# A nanobody against a DUF306 protein

The target is a DUF306 domain-containing protein from Thermodesulfobacteriota. The site considered here combines a helix, strands and their connecting loops.

Target sequence: MKTLTLSALFTLILSTTSFAQRSTEPLDFRGIEWDTYYSAIPGMTKKYSKDEKIDVFKKDGDEMTIGNCKLDTLTYEGFNGRIYKANMTFSTCNASSVFNSFKQKYGECTDIEDSLDHYICTWEWKRIKLVFAIDSESSATEITYTQKMVEREYQTYLKEKRGAKKDQF

Starting nanobody: DVQLVESGGGLVQPGGSLRLSCAASESILRTSNLAWYRQGPGEQRELVAVIWIVNATRYADSVKGRFTISRDNAKNMVYLLMSNLRPEDTAVYYCNRSRTGPWGQGTQVTVSS

In silico complex, binder last:
Amino acid sequence: MKTLTLSALFTLILSTTSFAQRSTEPLDFRGIEWDTYYSAIPGMTKKYSKDEKIDVFKKDGDEMTIGNCKLDTLTYEGFNGRIYKANMTFSTCNASSVFNSFKQKYGECTDIEDSLDHYICTWEWKRIKLVFAIDSESSATEITYTQKMVEREYQTYLKEKRGAKKDQF
Amino acid sequence: DVQLVESGGGLVQPGGSLRLSCAASESILRTSNLAWYRQGPGEQRELVAVIWIVNATRYADSVKGRFTISRDNAKNMVYLLMSNLRPEDTAVYYCNRSRTGPWGQGTQVTVSS
């Protein structure tokens, strides 16, 4: 566990919000620590590749519910096999009950984007970003945990790959 | 297949108020985003207001500050409170979970002096 920097502690002390609202960073998902190799996780099975760096996995015997909602999908993404993202979808269920449970656990959204087409609540911590998104047309809910450091490594790889192609000209 | 039945329309003077109701045939309001649409004479159907299952709301610019969407999950009802009505609000109003239908019969709102 990394210790908080003095500036991060200073910021938290000056905040009028409670420490409970900011202290519950989701450093694992269902006991899976982020940045763990998929091969160390029992039942984690590769299903397909998105590209040469990103594979999509499902976990055998995974609990296909969240709160009282049955999940349509529950998948994981790995960058070079390191699990950094978990994604859940469901529809035809009481998403407000699930949403209220997240707010109870994590506090108010760090950011909200809403329109006639969608409602997106984001919780953002130092290492993790959690997104709760509803599409108004389908009424589908998507919940995504992302470990930001590994995602940034992937984005850096993509930028370098685009730069290398650019240098060919 | 869930039916949504609109009611509460009528003839009103400019500046008047109406409350539209949308009754669901099943207990689906806890699990669905719901919206009000309207279609004026010779016009395409347009989105007016949305209420998400998380109780956030959004409105078309033309009705902001005048219309309020709400719901009562215990009664399986969605409402549209319309205030300060204008002639351009004249339309058939529809409640739906989807932009593509199926559509109910709607409820006519006519704003006329």

Nothing here was measured: all structures and outcomes are computational predictions. Numbering runs sequentially along each chain, not by an antibody scheme, and substitutions are always in the binder.

## CDR2 and its neighbours

Q: The starting design cannot be placed reliably on the target, so its W52 and R58 have no assignable contacts. What is the verdict on W52->Y with R58->F for predicted binding?

A: A large help; this becomes the running best. Y52 hydrogen-bonds to the backbone of target S115 and H118 and lies against H118, Y119, I134 and S136. F58 covers target D114, S115 and L116. Tyrosine's ring and hydroxyl plausibly suit this partly polar surface, though either substitution could be responsible.

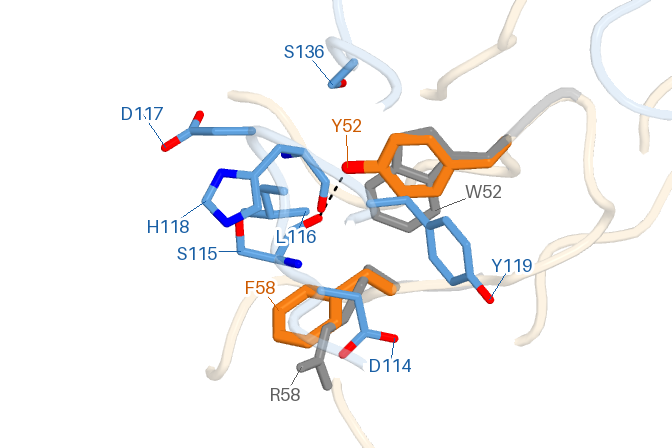
W52->Y and R58->F beside target D114–Y119 and S136, with old side chains gray, new ones orange and target residues blue. Each close-up shows one of several predicted models, with close polar atoms joined by dashes; the description keeps to bonds found in a majority of the models.

Q: Binder T31 rests on target T92 and C93, Y52 binds as above, and T57 and Y59 graze target D114 and L116 respectively. How does T31->S, Y52->D, T57->F and Y59->P compare with the running best in predicted affinity?

A: It falls far short, with no reliable placement. Aspartate lacks tyrosine's ring and reach, and proline may distort the backbone.

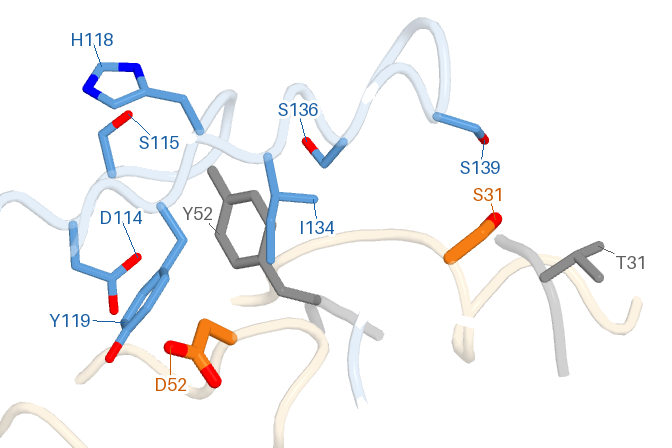
Y52->D and T31->S with target H118, Y119, I134 and S139.

Q: Binder V54 contacts target F99, Y119 and I134, while F58 covers D114–L116. Does V54->F with F58->K do anything to predicted binding?

A: Yes, it weakens it greatly, leaving the docking uncertain. Phenylalanine may be too bulky at 54, but its effect is not separated from the lysine's.

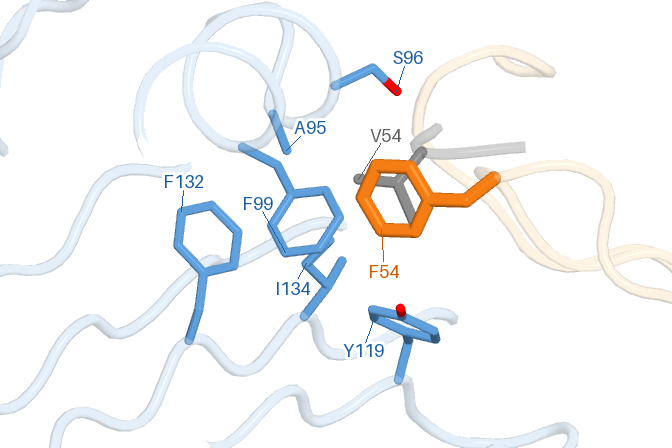
V54->F among target F99, Y119, F132 and I134.

## CDR1 and the target's T92–N94 loop

Q: Binder T31, V54 and F58 sit as before, and R97 brushes target S136 and E137. Would T31->I, V54->E, F58->Y and R97->Y together help or hurt the modelled interaction?

A: Hurt, badly; no dependable complex emerges. Burying glutamate's charge against hydrophobic target F99 and I134 is one likely cost.

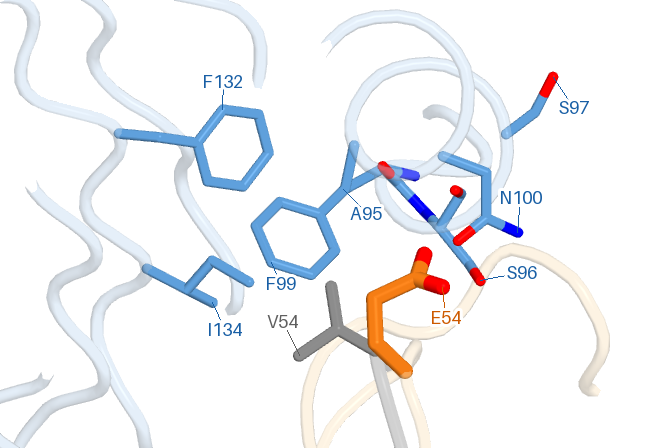
V54->E, laid onto the earlier design's pose, near target S96, F99 and I134.

Q: Binder T31 meets target T92 and C93, and F58 meets D114–L116. For predicted binding, is T31->I with F58->K an upgrade or a downgrade?

A: A steep downgrade, without a trustworthy pose. Isoleucine trades threonine's hydroxyl for bulk and lysine removes a ring; either could matter.

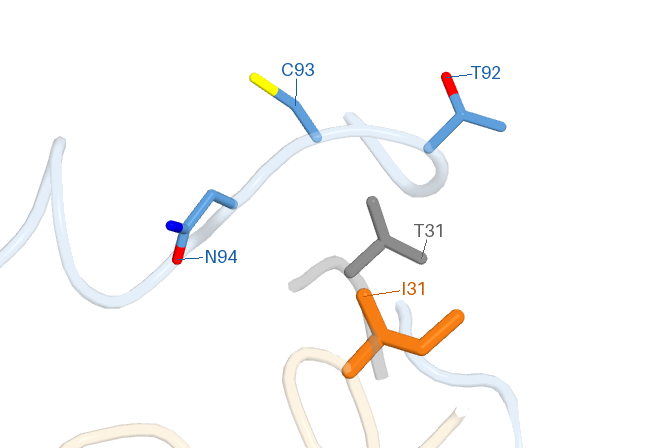
T31->I beside target T92, C93 and N94.

Q: Binder T31 leans on that same loop, and Y59 skims target L116. How would you characterise the predicted effect of T31->S with Y59->F?

A: Strongly unfavourable: the placement becomes unreliable. Losing threonine's methyl may loosen packing, but the contacts hardly explain so large an effect.

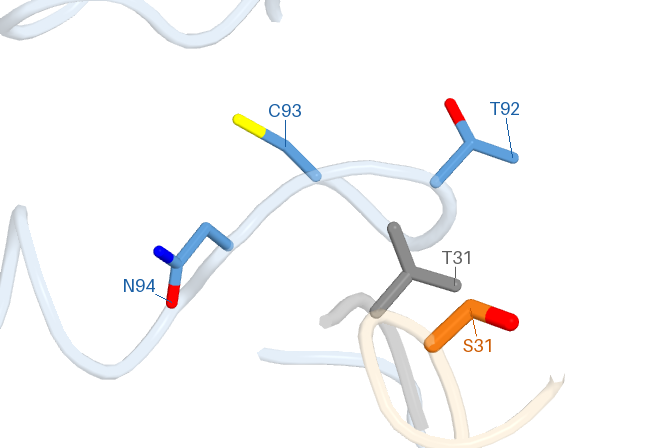
T31->S beside target T92, C93 and N94.

## Around the target's F99, Y119 and I134

Q: Binder V54 occupies this patch, with F58 over target D114–L116. What is the verdict on V54->I with F58->K for predicted binding?

A: A large help, and the new running best. I54 keeps valine's contacts and also reaches target S96. K58 retains the packing and forms a salt bridge with target D114. Lysine is evidently acceptable here, so its earlier setbacks probably depended on the accompanying substitutions.

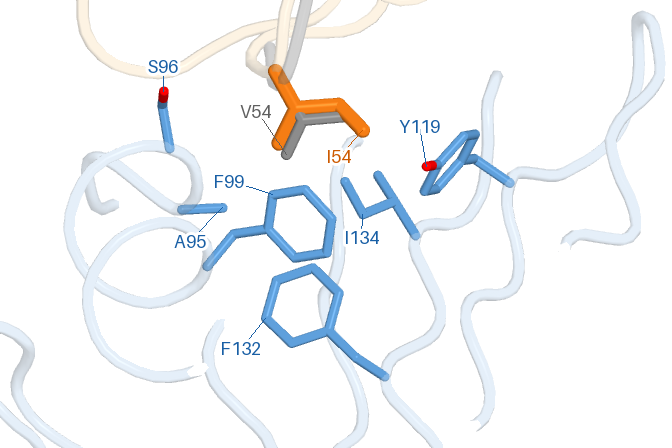
V54->I among target S96, F99, Y119 and I134.

Q: Binder N33 hydrogen-bonds to target S139 and the backbone of D135 and S136. Y52 and I54 flank target Y119 and I134, and R97 grazes S136 and E137. How does N33->R, Y52->R, I54->G and R97->Q compare with the running best in predicted affinity?

A: It falls far below, with no credible docking. The arginines may crowd close-fitting positions, while glycine leaves the hydrophobic patch unfilled.

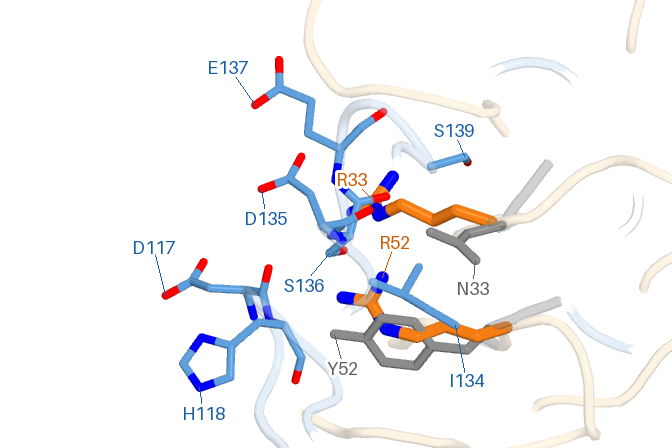
Y52->R and N33->R, laid onto the earlier design's pose, near target H118 and I134–S139.

Q: Binder I53 lies against target N94, S32 brushes target S139, Y59 brushes target L116, and N55 has no lasting contact. Does S32->T, I53->V, N55->G and Y59->A do anything to predicted binding?

A: Yes, it strengthens it, and all four carry forward. V53 now lightly touches target A95, S96 and I134, while the other three positions engage as little as before. Binder R99 gains a backbone hydrogen bond to target E137. The loops may settle better, but no substitution can be singled out.

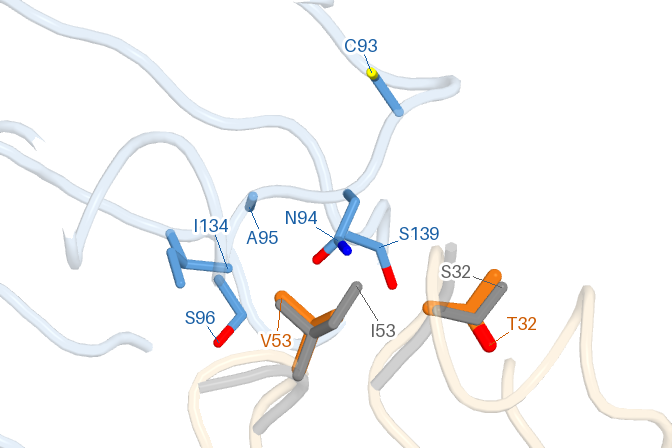
I53->V and S32->T near target N94–S96, I134 and S139.

## The acidic residues D114 and E137 of the target

Q: Binder T31 contacts target T92 and C93, N33 bonds to target D135, S136 and S139, T57 skims target D114, and K58 pairs with it. Would T31->D, N33->S, T57->K and K58->R help or hurt the modelled interaction?

A: Hurt, considerably. R58 preserves the salt bridge and Y52 gains a bond to target L116's backbone, but K57 finds no steady partner and D31 only grazes target N94. S33 keeps just its backbone bond to target S139, and binder S98 and R99 lose their bonds to target E137. Those losses probably dominate.

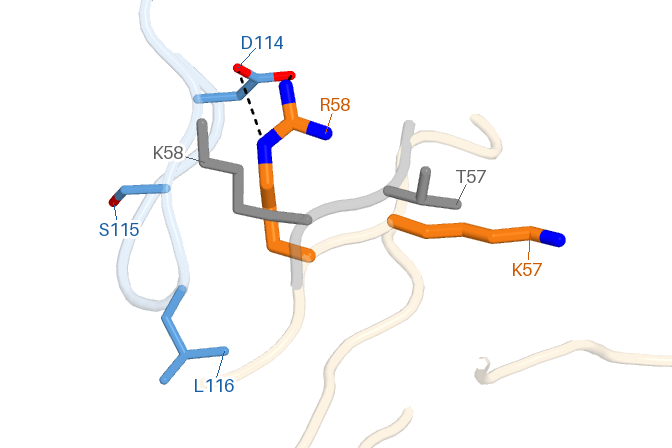
K58->R and T57->K beside target D114, S115 and L116.

Q: Binder I54 touches target S96, F99, Y119 and I134, and K58 lies along target D114–L116. For predicted binding, is I54->V with K58->R an upgrade or a downgrade?

A: A downgrade. V54 no longer reaches target S96, and R58 keeps the salt bridge but stops packing against D114. Both may fit less closely.

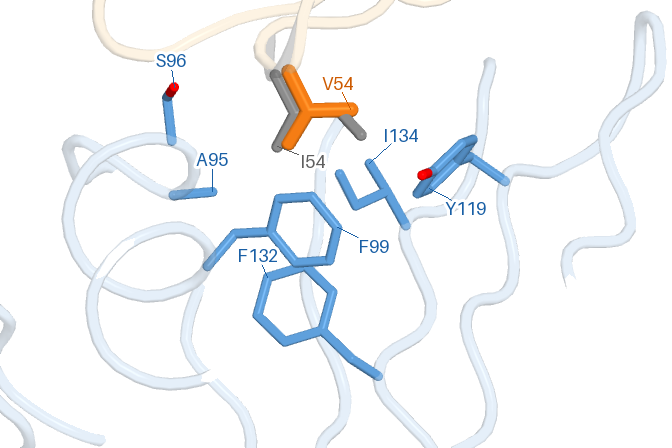
I54->V among target S96, F99, Y119 and I134.

Q: Binder Y52 bonds to the backbone of target S115 and H118, and R99 bonds through its own backbone to target E137. How would you characterise the predicted effect of Y52->S with R99->N?

A: Very unfavourable; the binder cannot be positioned with confidence. Asparagine could in principle keep a backbone bond, so suspicion falls on serine, which has a hydroxyl but no ring to carry it to the target.

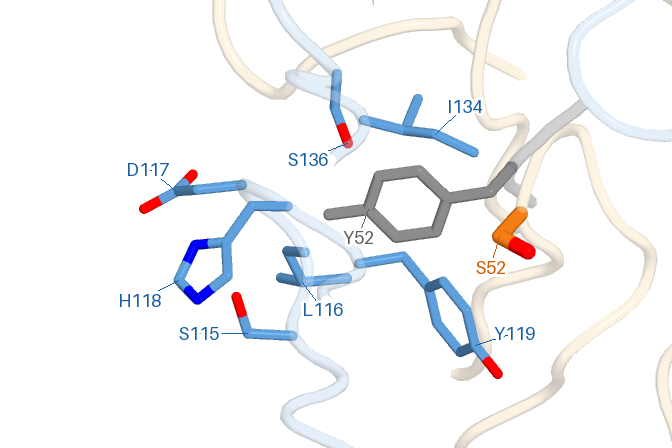
Y52->S near target S115, H118, Y119 and I134.

Q: Binder V50 rests on target L116, and K58 pairs with target D114. What is the verdict on V50->F with K58->Y for predicted binding?

A: A major hindrance. F50 adds contact with target S136, but Y58 touches only S115 and L116. The salt bridge disappears, as do the bonds to target E137, and added bulk apparently cannot compensate.

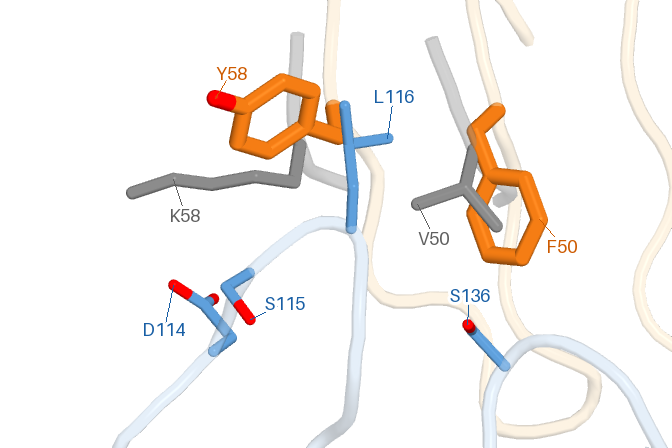
K58->Y and V50->F near target D114–L116 and S136.

## CDR1 and the target's S139

Q: Binder T31 sits against target T92 and C93, and A59 grazes target L116. How does T31->I with A59->Y compare with the running best in predicted affinity?

A: It falls far short. I31 keeps target C93 but loses T92, Y59 makes no stable contact, and binder N33 gains packing on target S136. Isoleucine may fit poorly, though these small shifts explain little.

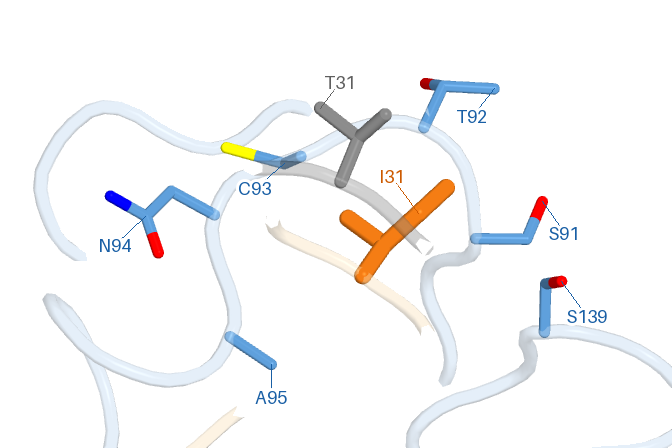
T31->I near target T92, C93 and S139.

Q: Binder T31 holds target T92 and C93, while N33 bonds to target D135, S136 and S139. Does T31->I with N33->S do anything to predicted binding?

A: Yes, it weakens it sharply. I31 merely brushes target S139. S33 lies against S136 and keeps its backbone bond to S139, but asparagine's side-chain bonds vanish, along with the bonds to target E137. Binder T32 newly contacts target I134 and bonds to S139, suggesting that CDR1 has shifted.

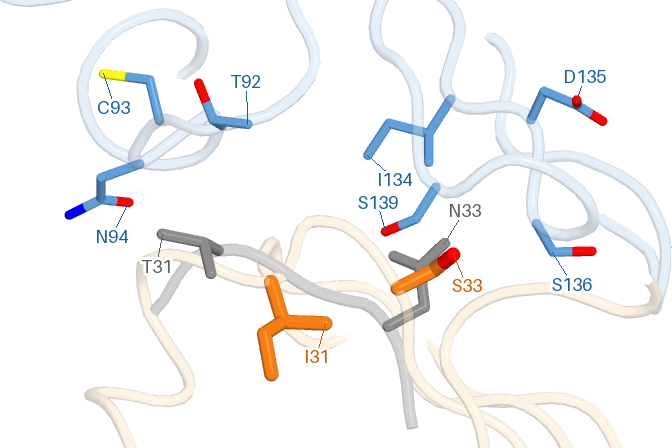
N33->S and T31->I with target T92–N94, I134–S136 and S139.

Q: With binder T31 and N33 making those same contacts, would T31->I with N33->P help or hurt the modelled interaction?

A: Hurt, severely. I31 touches only target C93, P33 only target S136, and the E137 bonds go again. Proline has neither a side-chain amide nor a backbone NH, which likely explains the missing bonds at 33.

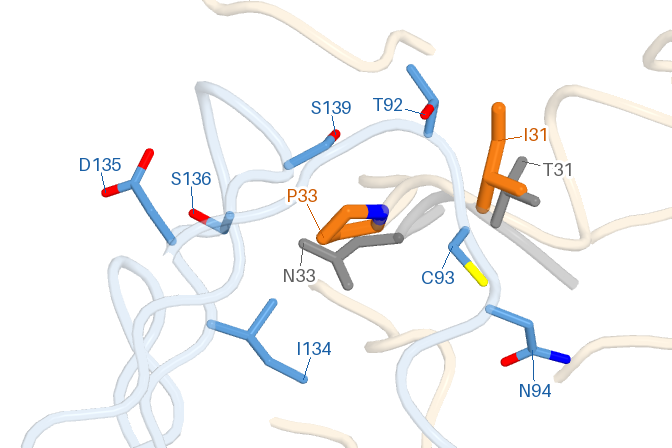
N33->P and T31->I with target T92–N94, I134–S136 and S139.

Q: Binder T32 skims target S139, and I54 meets target S96, F99, Y119 and I134. For predicted binding, is T32->Q with I54->L an upgrade or a downgrade?

A: A downgrade. Q32 still only skims S139, and L54 loses target I134, perhaps because leucine branches differently. Target E137 now engages binder framework residues Y37 and L47 instead of S98 and R99.

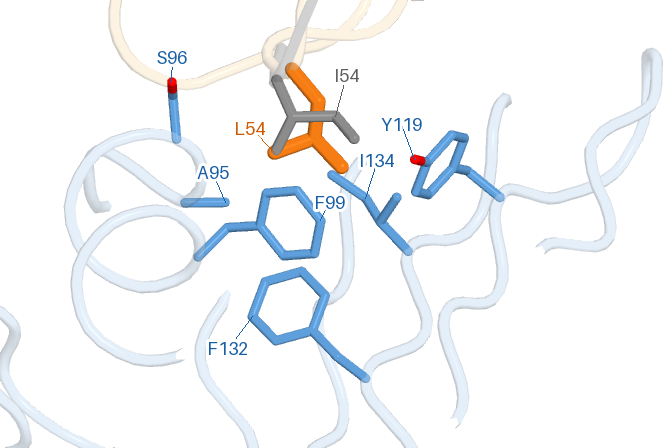
I54->L among target S96, F99, Y119 and I134.

## What the target wants

The best design carries S32->T, W52->Y, I53->V, V54->I, N55->G, R58->K and Y59->A, and is predicted to bind far better than the start, with a confidently modelled interface.

Final sequence: DVQLVESGGGLVQPGGSLRLSCAASESILRTTNLAWYRQGPGEQRELVAVIYVIGATKAADSVKGRFTISRDNAKNMVYLLMSNLRPEDTAVYYCNRSRTGPWGQGTQVTVSS

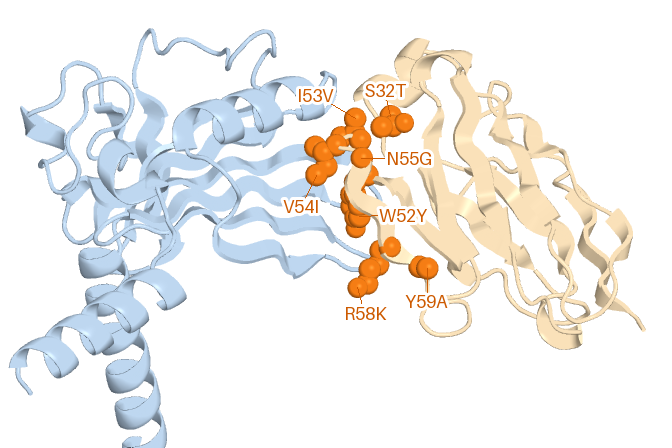
The final complex, target pale blue and binder pale orange, with side chains that differ from the start as orange spheres.

Since substitutions always came in groups, preferences at single positions are inferences. In CDR2, the predictions favor tyrosine at 52 to pack and bond to the target's backbone, isoleucine at 54 to span target S96, F99, Y119 and I134, and lysine at 58 to pair with target D114. Binder L47 and V50 cover target L116, and A56 meets target Y119. In CDR1, they favor threonine at 31 against target T92 and C93, and asparagine at 33 to bond with target D135, S136 and S139. In CDR3, S98 and the backbone of R99 hold target E137.

The predictions argue against replacing T31 or N33, small or charged residues at 52, phenylalanine, glutamate or glycine at 54, and added bulk at 50 combined with loss of the charge at 58.